Designing a small helical binder for a DUF1320 protein

How can a binder cover an oily patch without stranding the charges around it? This site on a DUF1320 domain-containing protein from Desulfuromonadales mixes nonpolar side chains with acidic and basic ones, spread over helices and a loop. Burying carbon surface is favorable, but taking water away from a charge is costly unless another partner replaces it.

Target sequence: MPYSQLADIQERIPEDILLQLTDDADTGSVDEAKVTAAITRGDSEIDAWCGGRYSVPFATVPPIIAELSADLATYYLYSRRQEIIPESRSDRYKANQALLKAISAGQVQLPGAASAKTGATRIEVTSNDRLFNRGSLKGGF

Starting binder: DRILIYLAERAQRLVRKSKGNEELQQFVIRMLEWLARMLRKRGWEEAARLAERIARVFKRNPDDFERLDRMFEELIRMIEEAVEEEEEHHHH

The two are predicted to dock like this:
Amino acid sequence: MPYSQLADIQERIPEDILLQLTDDADTGSVDEAKVTAAITRGDSEIDAWCGGRYSVPFATVPPIIAELSADLATYYLYSRRQEIIPESRSDRYKANQALLKAISAGQVQLPGAASAKTGATRIEVTSNDRLFNRGSLKGGF
Amino acid sequence: DRILIYLAERAQRLVRKSKGNEELQQFVIRMLEWLARMLRKRGWEEAARLAERIARVFKRNPDDFERLDRMFEELIRMIEEAVEEEEEHHHH
Repeated sequence: MPYSQLADIQERIPEDILLQLTDDADTGSVDEAKVTAAITRGDSEIDAWCGGRYSVPFATVPPIIAELSADLATYYLYSRRQEIIPESRSDRYKANQALLKAISAGQVQLPGAASAKTGATRIEVTSNDRLFNRGSLKGGF
Repeated sequence: DRILIYLAERAQRLVRKSKGNEELQQFVIRMLEWLARMLRKRGWEEAARLAERIARVFKRNPDDFERLDRMFEELIRMIEEAVEEEEEHHHH
């Protein structure tokens, strides 16, 4: 389940810009698959940061995780077309990473999120109750 | 570097989103305490104390949005001024 939706991206990016960033085939419409891919990219990054402390993917998405998902996706969409990324967008991305690092380190605790299972991702040689995931290389199923 | 400005703005927006959700309110308090530690590490003691004050006001009355918004606006202004002052110092 994605942590944010197309509507969240549309709140952040003007529609004409979103069209320019996604419409590789020149269809005249926003390519929602490109938006979904950007969201998936950001969500994977969130899961990579959070997975050592929290059960990922999040079953109930905390509001801050949804906001981070949309912000990361926004950054990735702009990076599709821009040879030079504006400093303000780089700073927002770095702020998102600083917050994710603080969350993963326990410096800012997520409300209501389930803790990661003991040893599931840190003990690769032990099969555990992650439903026969045969490698630590795969996230959810 | 405007990272701390964006983090303060996010905390401000989360205050309203936290209404009626005590666990999310606890997240915002911890985020503000963390922000204060980062501000203090940068040597911006007055801003750090304001962030801590915001956390205390929020903990006591999480629905006091007008007061909290004014306090956040001041915090953000302090950080912006500190960033500008730091940039001017580096150009001298």

All structures and effects on binding here come from prediction, not from laboratory measurement.

The binder's first helix lies against the target's helices, while its second reaches the target loop from Q107 to G112. Substitutions are always in the binder, and each variant is built on and compared with the best design so far.

What does Y6D do to a first-helix tyrosine that rests against target D91 and R92?

Result: Predicted binding is about the same, and the starting design stays. The aspartate touches target A95 instead, suggesting that the ring is dispensable.

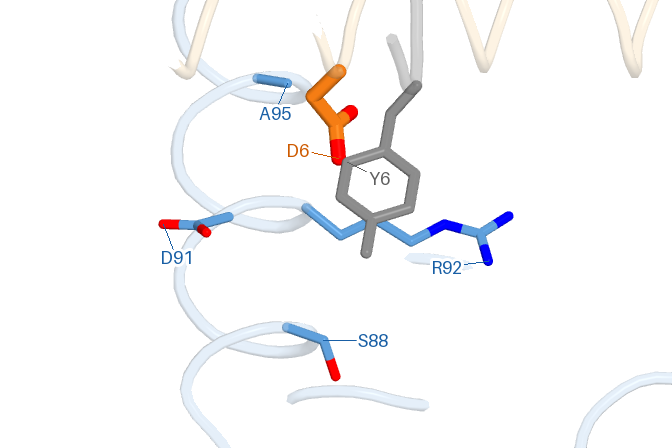
Y6D near target D91, R92 and A95, with the old side chain gray, the new one orange and target residues blue. In every panel, a dashed line is a polar contact in that particular model; the text goes by what most predictions agree on, which may be fewer bonds.

How does I3F+E23R fare, when I3 touches target K94 and A95, and E23 meets target P111 and hydrogen-bonds to the G112 backbone?

Result: The modelled interaction gets weaker. F3 adds target A98, while R23 touches the loop without the hydrogen bond. That loss may matter, but either substitution could be responsible.

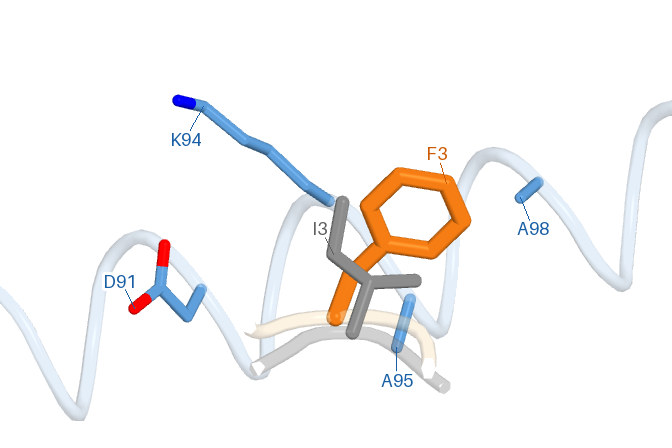
I3F beside target K94, A95 and A98.

What about L14I+R37A, where L14 lies against target I64 and R37 grazes target Q107?

Result: This variant is predicted to bind worse. I14 only brushes target I64, and A37 has no steady contact. Isoleucine branches closer to the backbone and may fit less well, though the substitutions are not separated.

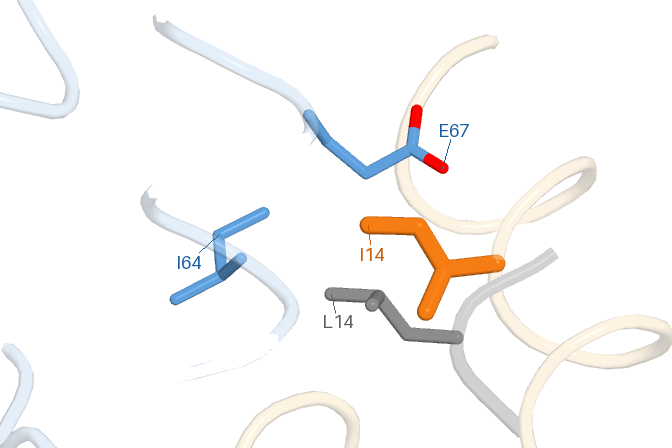
L14I beside target I64 and E67.

Does Q26L matter, given that this second-helix glutamine has no steady target contact?

Result: It is predicted to strengthen binding and is carried forward. L26 settles against target P111, probably because leucine suits the nonpolar proline ring.

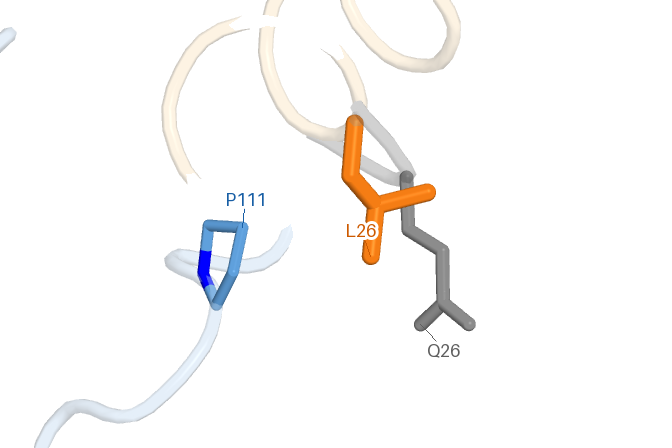
Q26L beside target P111.

Next, what of I3G+E23I+F27M? I3 touches target K94 and A95, E23 now meets target P63 and P111, and F27 sits among target I64, L99, I103 and the loop.

Result: The variant falls far behind in the prediction. The model cannot place the binder reliably, so contacts offer no explanation.

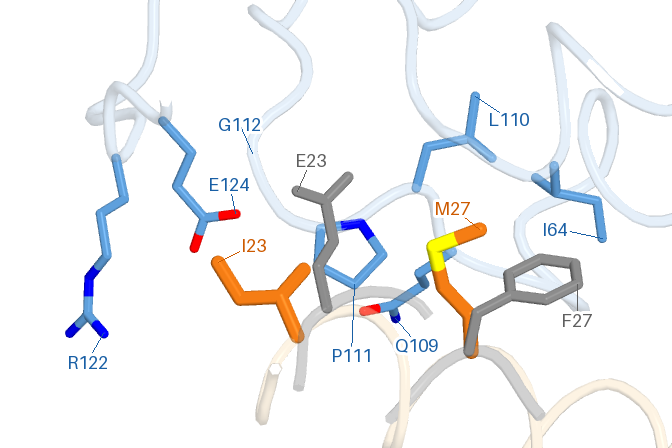
F27M and E23I with target I64 and Q109 to G112.

What happens with K17E, which reverses a charge that pairs with target E67 but also lies near target R12?

Result: Predicted binding weakens. E17 faces the like charge of target E67, a likely penalty even though binder R13 now bridges to that acid.

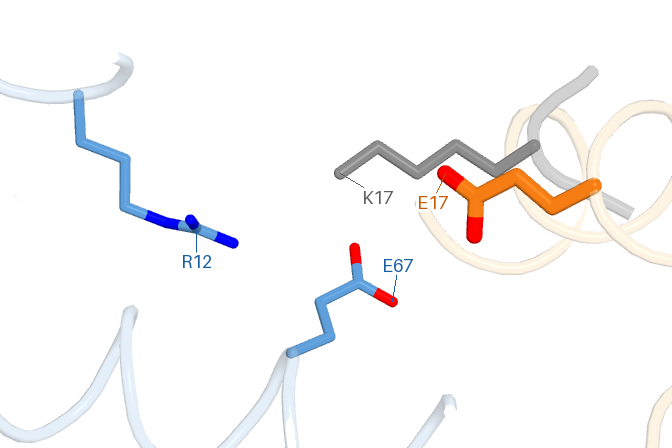
K17E with target R12 and E67.

How does R2Q+L26F compare, with R2 skimming target D91 and L26 resting on target P111?

Result: The modelled interaction gets much weaker. Q2 touches target D91, but F26 has no steady contact, and binder R30 loses its hold on target Q109. A disturbed loop contact is a plausible cause, although neither substitution is isolated.

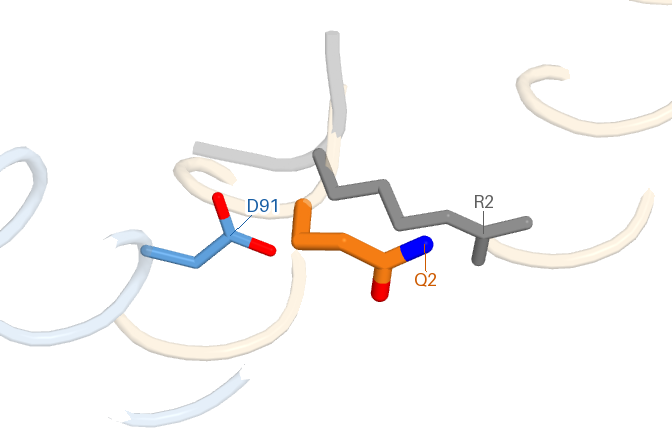
R2Q beside target D91.

Now consider E23N+R30S+A36G. E23 touches target P63 and P111, R30 hydrogen-bonds to the target Q109 backbone, and A36 has no steady contact. What follows?

Result: The variant comes out ahead in the prediction, and all three substitutions are kept. N23 still meets target P111, while S30 preserves the hydrogen bond and adds target V108. G36 makes no steady contact. Shorter side chains may seat the loop better, but the credit cannot be divided.

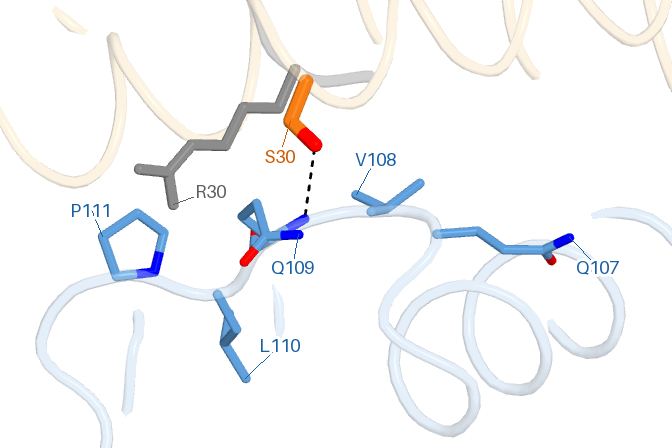
R30S against the target loop from Q107 to P111.

What does Y6E offer in place of the tyrosine's contact with target D91 and R92?

Result: The prediction hardly moves, so Y6 stays. E6 forms a salt bridge with target R92, a gain perhaps offset by the nearby acid D91.

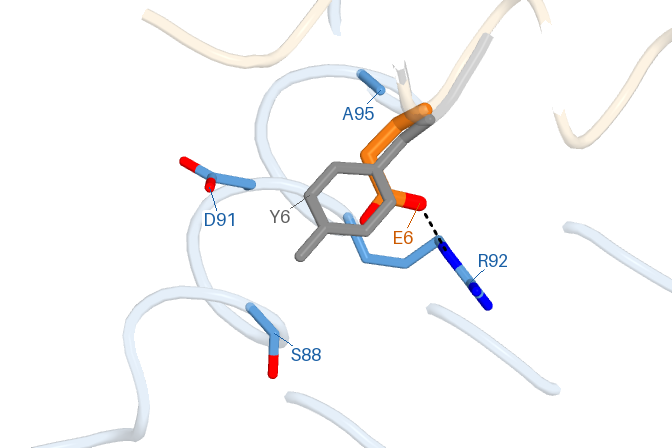
Y6E near target D91, R92 and A95.

What is the effect of R10F? This first-helix arginine touches target I64, forms salt bridges with E67 and D71, and hydrogen-bonds to N96.

Result: The variant is predicted to bind far worse. F10 lies against target I64, E67, L68 and L99 but supplies none of those polar bonds. In this setting, the added nonpolar contact apparently fails to pay for the change.

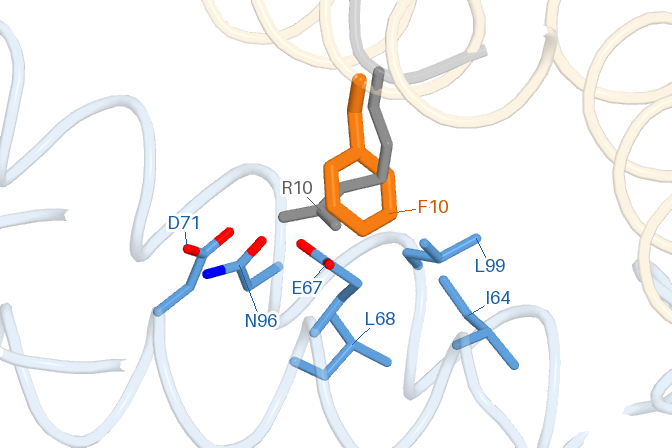
R10F among target I64, E67, L68, D71, N96 and L99.

And D1E+L7N+L14F? D1 is near the like-charged target D91, L7 touches target A95, and L14 now only grazes target I64 and E67.

Result: Predicted binding is essentially unchanged, and the variant is set aside. E1 brushes target K94, N7 hydrogen-bonds to the target A95 backbone, and F14 covers target P63, I64 and E67. Meanwhile binder K17 loses its salt bridge and binder F27 loses target L99 and I103, so gains and losses may cancel.

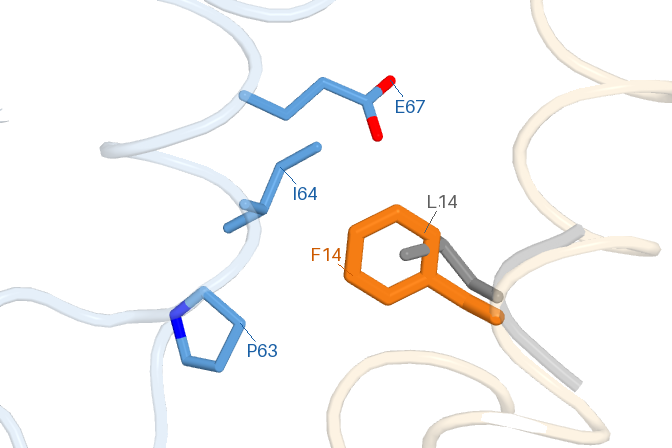
L14F beside target P63, I64 and E67.

What does Y6F do, removing just the hydroxyl from the ring against target D91 and R92?

Result: The modelled interaction holds level, and Y6 again stays. F6 keeps those neighbors and adds target S88. This position seems tolerant of both rings and acids.

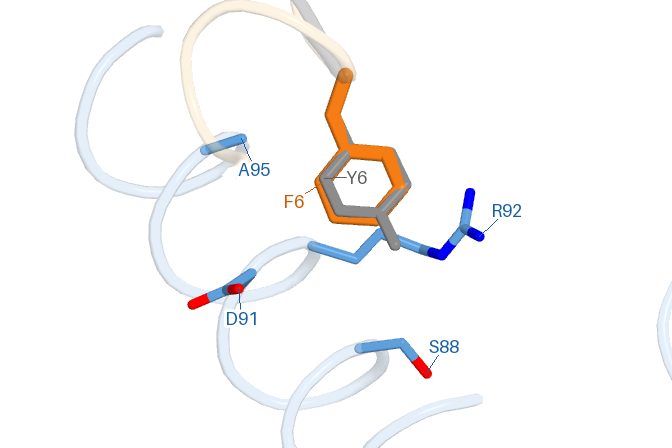
Y6F near target S88, D91 and R92.

How does I3G+R10W+F27Y fare? I3 touches target K94 and A95, R10 pairs with target E67 and D71, and F27 contacts target I64, L99, I103, V108 and L110.

Result: Predicted binding drops sharply. G3 makes only faint contact, and W10 trades the salt bridges for nonpolar contact. Y27 loses target L99 and I103, and binder M31 also loses L99. Any of these could contribute.

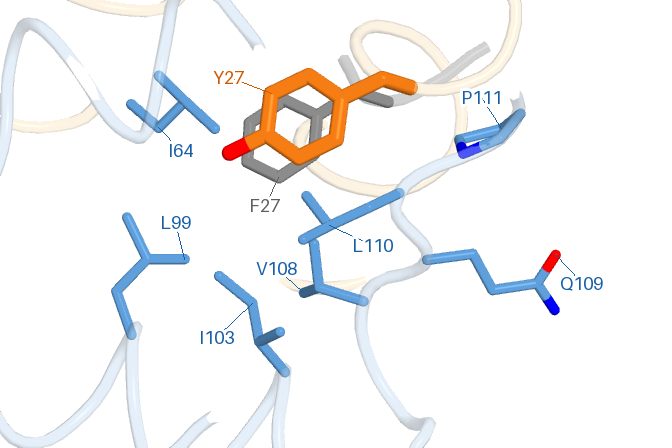
F27Y among target I64, L99, I103, V108 and L110.

Does R2L make a difference, where the arginine only skims target D91?

Result: The prediction is about level, so R2 remains. L2 touches target D91, but a leucine probably gains little from an acid.

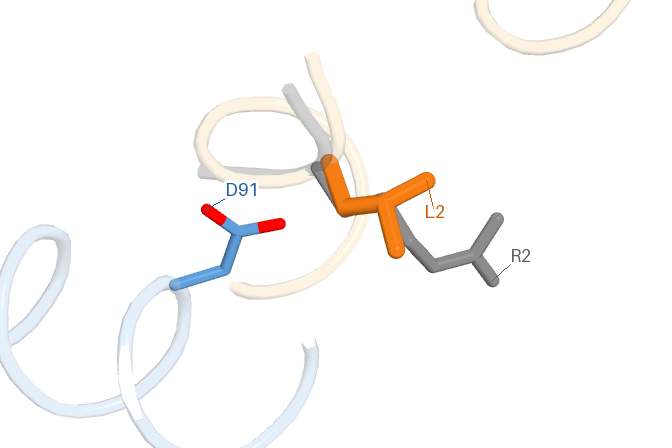
R2L beside target D91.

What about R2S+N23H+F27Y, with R2 near target D91, N23 on target P111, and F27 in its nonpolar cluster?

Result: This variant lands far behind in the prediction. S2 hydrogen-bonds to target D91, and H23 adds target G112. Again Y27 loses target L99 and I103, and binder M31 loses L99. The tyrosine hydroxyl may be ill suited to these oily surroundings.

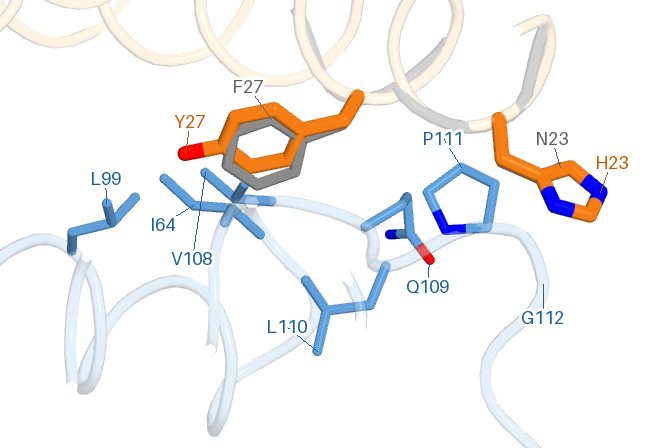
F27Y and N23H with target I64, L99 and V108 to G112.

How does L7H+K17Y+F27Y compare, when L7 touches target A95, K17 pairs with target E67, and F27 reaches target L99 and I103?

Result: The modelled interaction is much weaker. H7 hydrogen-bonds to the target A95 backbone, Y17 has no steady contact, and the same losses at target L99 and I103 recur. The repetition implicates Y27, though it is never tested alone.

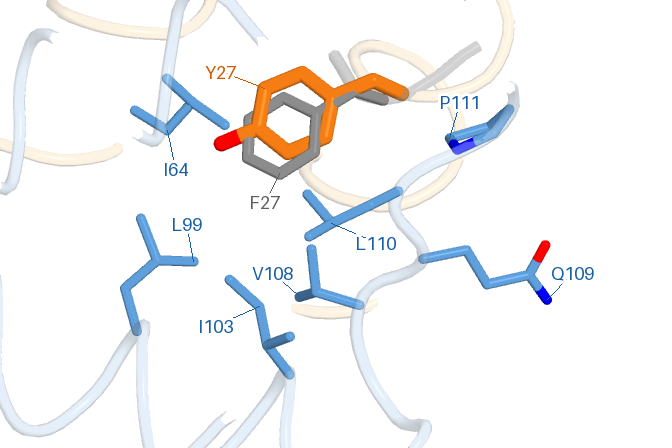
F27Y with target I64, L99, I103, V108 and L110.

What does R10F+F27A do? R10 bonds to target E67, D71 and N96, and both R10 and F27 touch target I64, with F27 also on L99.

Result: The pair is predicted to bind better and is kept. F10 covers target I64, E67, L68 and L99, while A27 only brushes the loop. Binder R13 now bridges to target E67 and D71, and binder E9 to target R92. Since R10F alone fares far worse in the same background, F27A makes the difference. Two rings may crowd each other around target I64 and L99, so that removing one lets the other settle. F27A alone is untested.

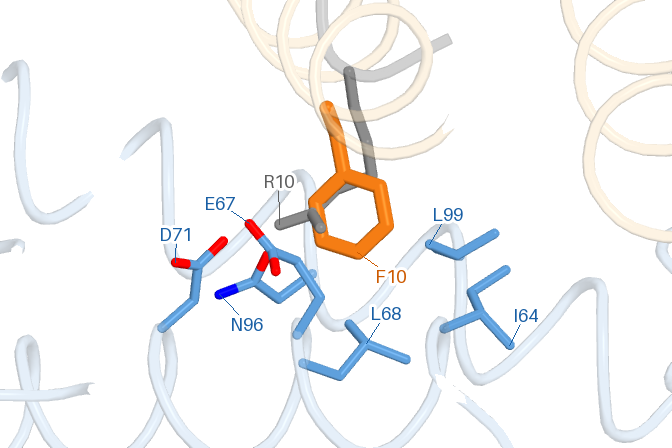
R10F with target I64, E67, L68, D71, N96 and L99.

The best design overall carries R10F+E23N+Q26L+F27A+R30S+A36G. Its modelled interface is confident, and it is predicted to bind far better than the starting design.

Final binder: DRILIYLAEFAQRLVRKSKGNENLQLAVISMLEWLGRMLRKRGWEEAARLAERIARVFKRNPDDFERLDRMFEELIRMIEEAVEEEEEHHHH

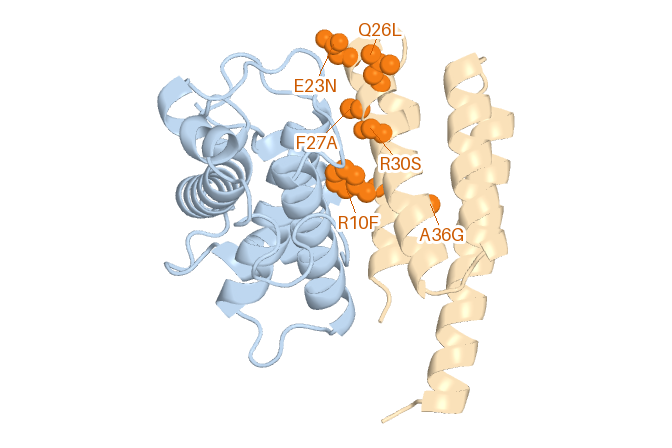
The final complex, with the target pale blue, the binder pale orange and side chains that differ from the start as orange spheres.

So what does this target want? The predictions favor one phenylalanine over target I64 and L99, either at binder position 27 with arginine at 10 or, better, at 10 with alanine at 27. Binder L14, M31 and W34 extend this nonpolar surface, with I3 and L7 against target A95. Target E67 and D71 call for positive partners, supplied here by binder R13 and K17. Along the target loop, the predictions favor binder L26 against P111 and, as a group with G36, the small polar N23 and S30, the latter bonded to the Q109 backbone.

Binder positions 2 and 6 appear tolerant. The predictions argue against an acid at 17 and large rings at both 10 and 27. Less certainly, because they appear only in combinations, they also disfavor tyrosine at 27, phenylalanine at 26 and glycine at 3.